# Side-chain changes in a minibinder against an RCK C-terminal domain

Our target is an RCK C-terminal domain-containing protein from Aquificota, possibly just one domain of it. The site is a patch of hydrophobic strands, bordered by helices and loops that offer polar groups.

Target sequence: MKRVGATEVVPQDVIGATRMASYIIHPAVVNFLDLLQHSGDFALKLEEVVVPEDSHFCGRILKEIKIPSKTGAIVIGIKRKDGEFIISPTSSQMILPGDILIVLGTKENIEKLKEYIKESQKVEK

Starting binder, 75 residues: SDDLLEQFKEWTEENIEMFLEDNPDDKEELRRLFQTAPILAYLILKERGKFESEEEAEEFFEEALEIVEELIDNQ

In silico complex, binder last:
Amino acid sequence: MKRVGATEVVPQDVIGATRMASYIIHPAVVNFLDLLQHSGDFALKLEEVVVPEDSHFCGRILKEIKIPSKTGAIVIGIKRKDGEFIISPTSSQMILPGDILIVLGTKENIEKLKEYIKESQKVEK
Amino acid sequence: SDDLLEQFKEWTEENIEMFLEDNPDDKEELRRLFQTAPILAYLILKERGKFESEEEAEEFFEEALEIVEELIDNQ
Repeated sequence: MKRVGATEVVPQDVIGATRMASYIIHPAVVNFLDLLQHSGDFALKLEEVVVPEDSHFCGRILKEIKIPSKTGAIVIGIKRKDGEFIISPTSSQMILPGDILIVLGTKENIEKLKEYIKESQKVEK
Repeated sequence: SDDLLEQFKEWTEENIEMFLEDNPDDKEELRRLFQTAPILAYLILKERGKFESEEEAEEFFEEALEIVEELIDNQ
């Protein structure tokens, strides 16, 4: 495939034609897609993590849970059980039973989160 | 409106702070994680119909990239 020199153009008038080309015009999107492909233990993954009904996360705010410091993963969004989607949830955001966390991290980060979300429910009954 | 961008900025500031709390020297991983956040926020918001126009979506993306670069560079 022959590469044509890229020009960064964002025309409002050619929306249909730019949908296929927007991946070419936005190198950051291409780099993001490459990060999602297999490239060893450093690959970043975007995963949905379900909050169990009995998780110690339930009823706590993100500031108290501290997912980035505990796991290295970051929570980009939350899908509520009622269909509401919260993008870029701030640290005062409370986690509710049945929430689905949209998380970014390595495989190891996300495995740590899955363990952490279940951890204290074995100790507190 | 600017509410989405302000929410994104606050989220970025808070999550950088939380990440660095126990990973203070891991500047390369900080950059990898947070440089992807504008792309993810843009794609998620676009898919959920949160932008009124393609121009608004592109402006959000460009401004979110600038926010992240500035916040990372200040670490």

The binder meets this site mainly through its first two helices. Every structure and outcome here is computed, so none should be taken as an experimental result.

## Trial 1: W11F

We begin in the binder's first helix, where W11 nestles against target I74, V75, I76, S88 and P89 and hydrogen-bonds to the V75 backbone. With phenylalanine, the design is far less likely to bind, by the model, and has no reliable placement. Phenylalanine is smaller and lacks the indole NH, so both packing and the hydrogen bond probably suffer.

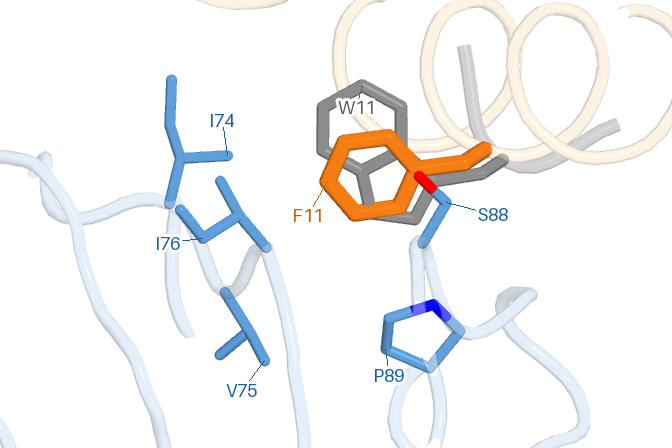
W11F, with the old side chain gray, the new one orange, and target I74, V75, I76, S88 and P89 blue. Only one of the repeated predictions is pictured each time, with dashes for its possible hydrogen bonds; the text follows the consensus of the predictions, so the two can differ.

## Trial 2: W11F and E55K

The same change to the tryptophan beside target V75 now comes with E55K, at a third-helix position without lasting target contact. The pair is computed to be strongly unfavorable, and the complex is uncertain. The charge reversal apparently cannot make up for the missing indole.

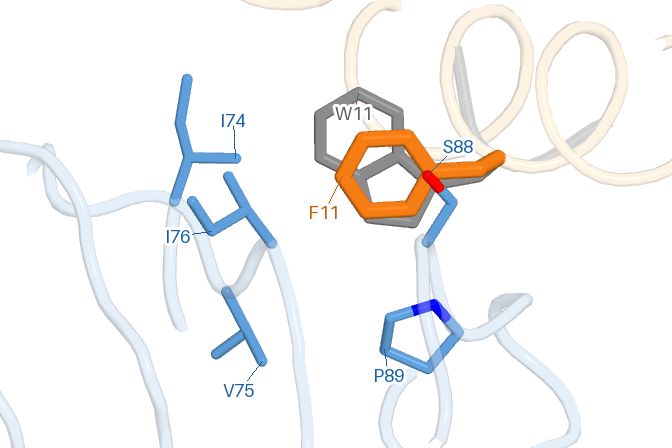
W11F beside target I74, V75, I76, S88 and P89.

## Trial 3: R48L

Binder R48, in the second helix, rests against target F85. Leucine here is predicted to boost binding, and we carry it forward. L48 keeps that contact, plausibly suiting the aromatic ring better without a charge. Elsewhere, binder L33, T36 and F61 gain target L44, L104 and V29, respectively, while binder R32 stops packing against F42.

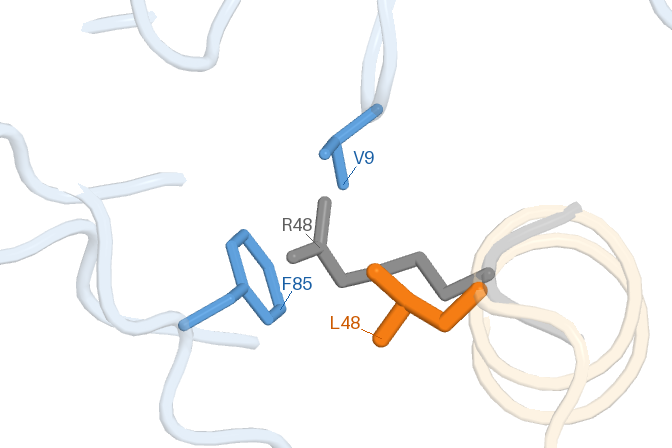
R48L near target V9 and F85, with the old binder overlaid on the new pose.

## Trial 4: E14Q

Binder E14 hydrogen-bonds to both the backbone and side chain of target S91. Glutamine is predicted to diminish binding sharply. Yet Q14 keeps both bonds and adds contact with target T90, while binder L33 loses target L44. These contacts do not readily explain so large a drop.

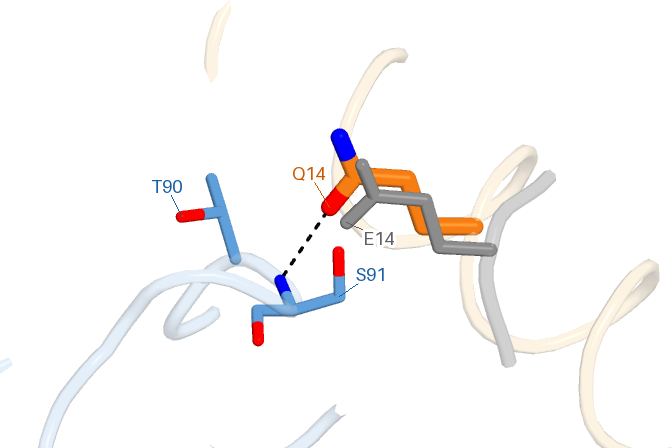
E14Q with target T90 and S91.

## Trial 5: L48F and E54A

Here binder L48, which touches target F85, becomes phenylalanine, and E54, without a steady partner, becomes alanine. The model finds this variant much less likely to bind than the best design so far and cannot place it reliably. The rigid ring may fit poorly, but the two changes are not separated.

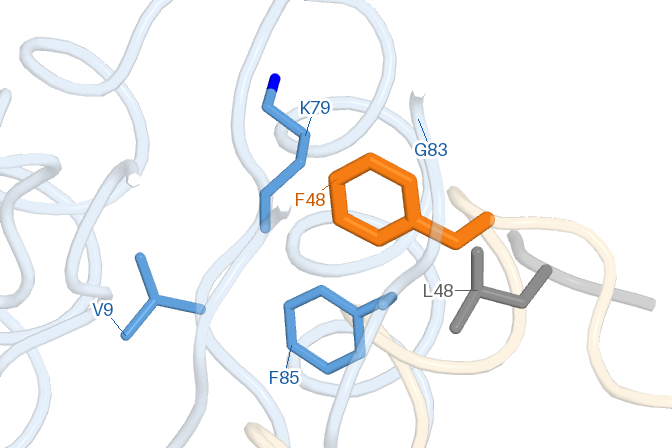
L48F among target V9, K79, G83 and F85.

## Trial 6: L33M

Binder L33, in the second helix, lies against target L44 and L104. Methionine is computed to be highly unfavorable, leaving no trustworthy contacts to read. Both residues are hydrophobic, so leucine's compact, branched shape may be what matters.

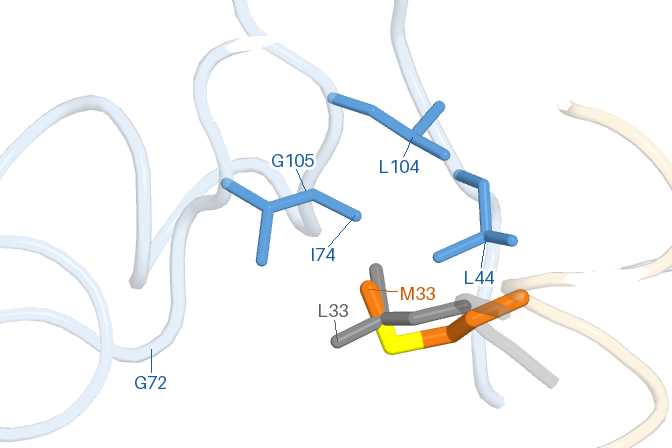
L33M with target L44, I74 and L104.

## Trial 7: E14R and L65M

Arginine replaces binder E14, the partner of target S91, and methionine replaces L65, which has no stable target contact. Predicted binding diminishes greatly, and the arrangement is unresolved. Arginine cannot accept hydrogen bonds as glutamate does, but Q14 keeps those bonds and also fares poorly. The cause remains open and could include L65M.

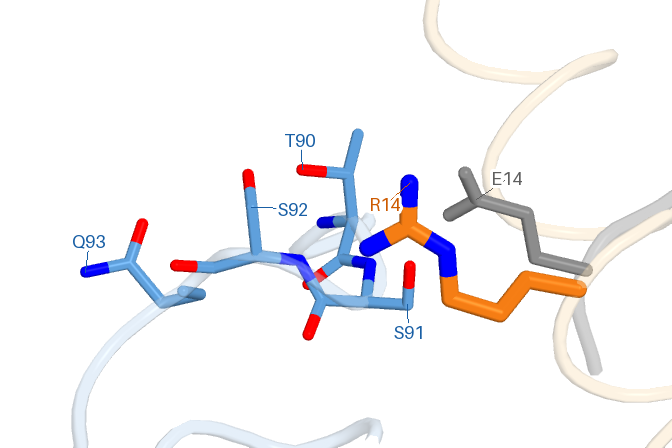
E14R, overlaid on the earlier design's pose, near target T90, S91, S92 and Q93.

## Trial 8: M18D

In the first helix, binder M18 leans on target P68. Aspartate makes the design far less likely to bind, by the model, with no dependable docking. In this sequence, a short, charged side chain may give up nonpolar contact without securing anything in return.

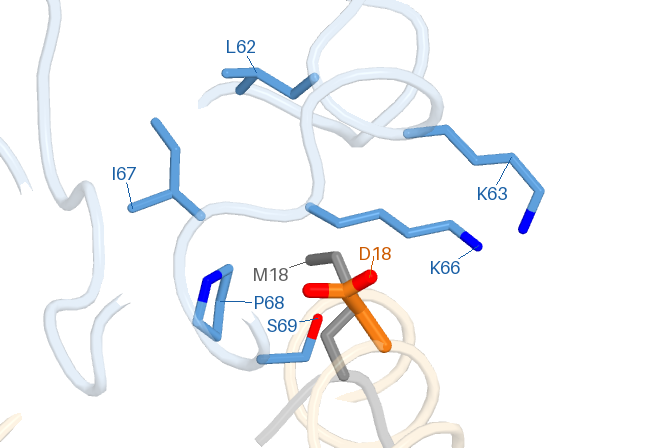
M18D near target K66, P68 and S69.

## Trial 9: W11F and L33M

This trial combines changes to binder W11, beside target I74 through I76, and L33, against target L44 and L104. The combination is computed to be very unfavorable, and the binder's position is uncertain. Each change is costly alone, and neither appears to compensate for the other.

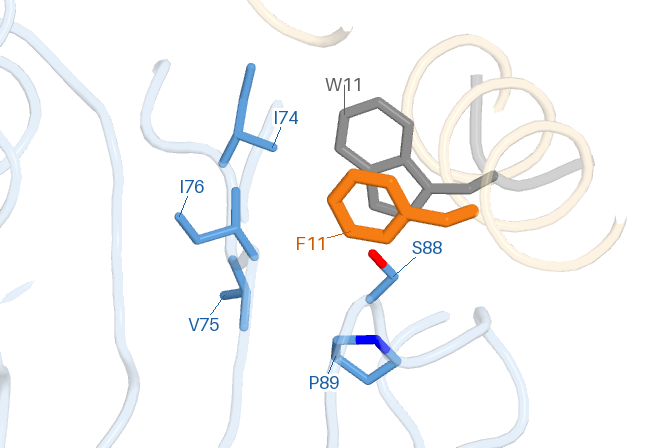
W11F against target I74, V75, I76, S88 and P89.

## Trial 10: M18D and I44M

Binder M18, on target P68, again becomes aspartate, while I44, touching target F85 and I87 from the second helix, becomes methionine. Together they are predicted to boost binding, and both join R48L in the best design so far.

The binder shifts. D18 touches target K66 and P68 and hydrogen-bonds to the backbone and side chain of S69, while M44 reaches target I76, I87 and I102. Binder F19 also gains target P68, and L48 gains I87.

Only I44M distinguishes this from trial 8, so it rescues the aspartate design, perhaps because flexible methionine permits a pose where the carboxylate finds partners. We cannot say what I44M does alone.

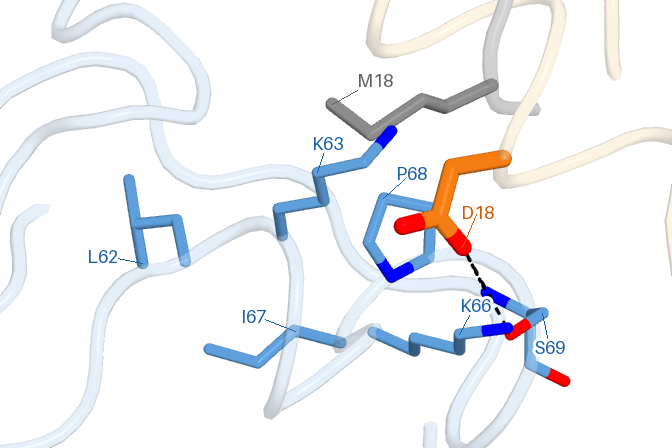
M18D alongside target K66, P68 and S69.

## Trial 11: R32S and E47G

In the second helix, binder R32 hydrogen-bonds to the target F42 backbone and touches L44, while E47 has no persistent partner. Changing them to serine and glycine is predicted to diminish binding severely, and no clear placement emerges. Serine is probably too short to reach that backbone, and glycine may loosen the helix.

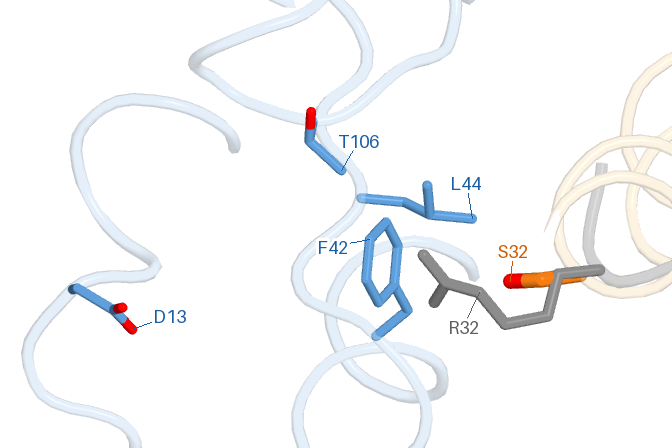
R32S with target D13, F42, L44 and T106.

## Trial 12: E10Q and T36E

Binder E10, against target T90, becomes glutamine, and T36, against target L104, becomes glutamate. The pair is computed to be favorable, so we keep both. The pose moves again: Q10 stays on T90, and E36 only grazes target L44 and L104. The contacts offer no clear explanation, and neither change can claim the gain alone.

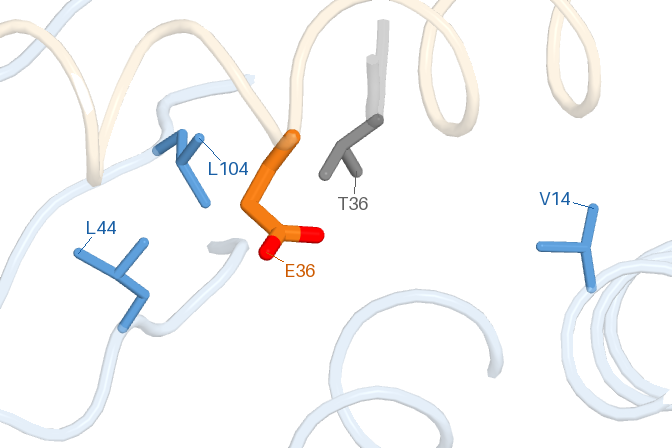
T36E near target V14, L44 and L104.

## Trial 13: E47G and E62K

Binder E47 now touches target S22 and I25, while E62, in the third helix, has no regular contact. With glycine and lysine there, predicted binding is about the same, and we adopt neither. G47 just brushes target I24, and K62 finds no steady partner. This tolerance points toward R32S as the trouble in trial 11, though the background differs.

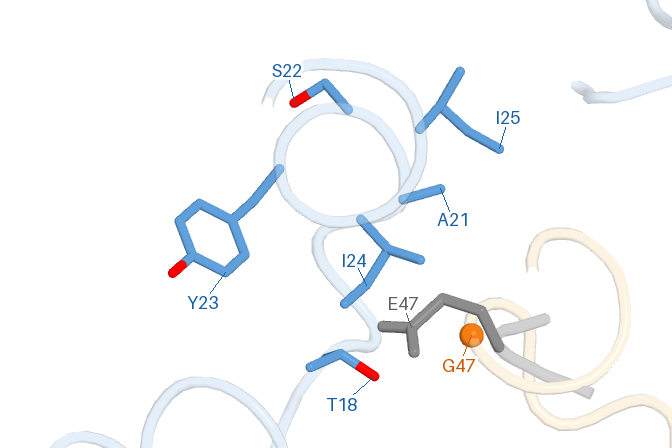
E47G beside target S22, I24 and I25.

## Trial 14: L40M and K46P

Methionine replaces binder L40, which sits on target L46, I76 and L104, and proline replaces K46, which lacks a steady contact. By the model, binding becomes much less likely.

The binder repositions, with M40 facing target V29 and F32. Binder A37 and P38 pick up target L104, but M44 loses I87 and I102, and L45 loses I87. Proline could distort the second helix, although the loss of leucine may also contribute.

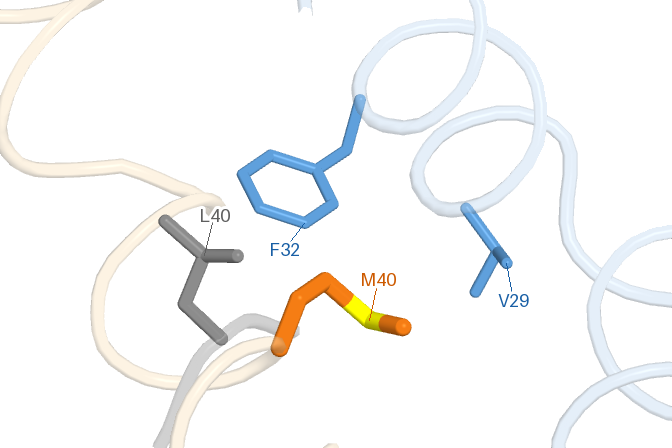
L40M with target V29 and F32, the old binder superimposed on the new pose.

## Trial 15: L45T and E66D

Binder L45, touching target I87, becomes threonine, and E66, without lasting contact, becomes aspartate. The computed effect is roughly neutral, so the best design so far stands. T45 only skims I87, and D66 stays unengaged. Binder M44 trades target I102 for F85, and Q7 loses its bond to the I87 backbone. The L45 contact seems dispensable, perhaps because neighbors also cover I87.

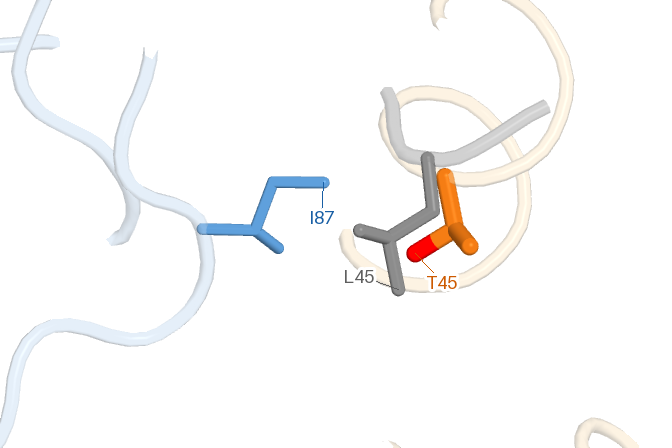
L45T next to target I87.

## Trial 16: E14Y and E21R

Tyrosine replaces binder E14, bonded to target S91, and arginine replaces E21, which forms a salt bridge with target K66. The model finds binding about equally likely, and neither change is kept.

Y14 hydrogen-bonds to the target L62 backbone and lies against K63 and S91, while R21 scarcely reaches target S69. Binder Q7 takes over target T90 from Q10, N15 gains target P68, and E47 bonds to target H26. These new contacts may offset the lost ones.

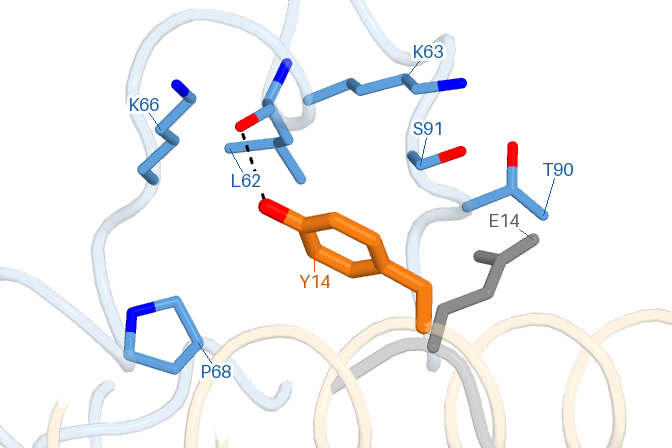
E14Y among target L62, K63, K66 and S91.

## The resulting design: E10Q, M18D, T36E, I44M and R48L

The overall best comes from trial 12. By the model, it is far more likely to bind than the start, and its interface is predicted with confidence.

Final sequence: SDDLLEQFKQWTEENIEDFLEDNPDDKEELRRLFQEAPILAYLMLKELGKFESEEEAEEFFEEALEIVEELIDNQ

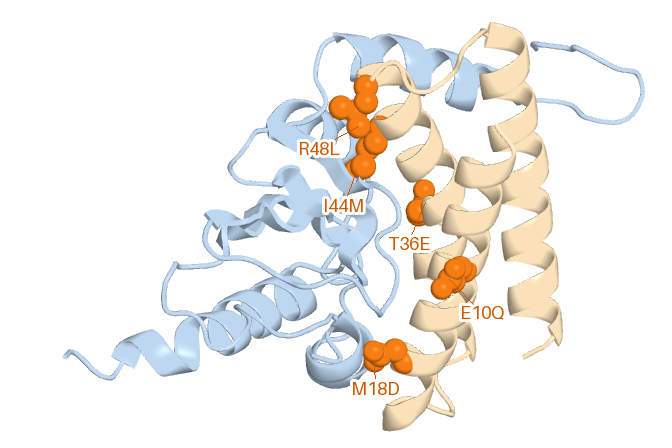
The final complex, with the target pale blue, the binder pale orange, and side chains that differ from the start as orange spheres.

So what does this target want? The predictions favor tryptophan at binder position 11, combining broad packing with a backbone hydrogen bond. Along the second helix they favor aliphatic side chains over the target's strands: L33, L40, M44 and L48.

Around that core, they favor polar partners: binder Q7 for the target backbone at I87 and S88, probably R32 for the F42 backbone, and D18 for S69, provided M44 accompanies it. At binder position 14, glutamate is preferred to glutamine, although tyrosine is tolerated alongside E21R. Positions 45 and 47 appear forgiving.

The predictions argue against W11F, L33M, E14Q and unaccompanied M18D. They also discourage L48F, E14R, R32S, L40M and K46P, with less certainty because each appears only in a pair.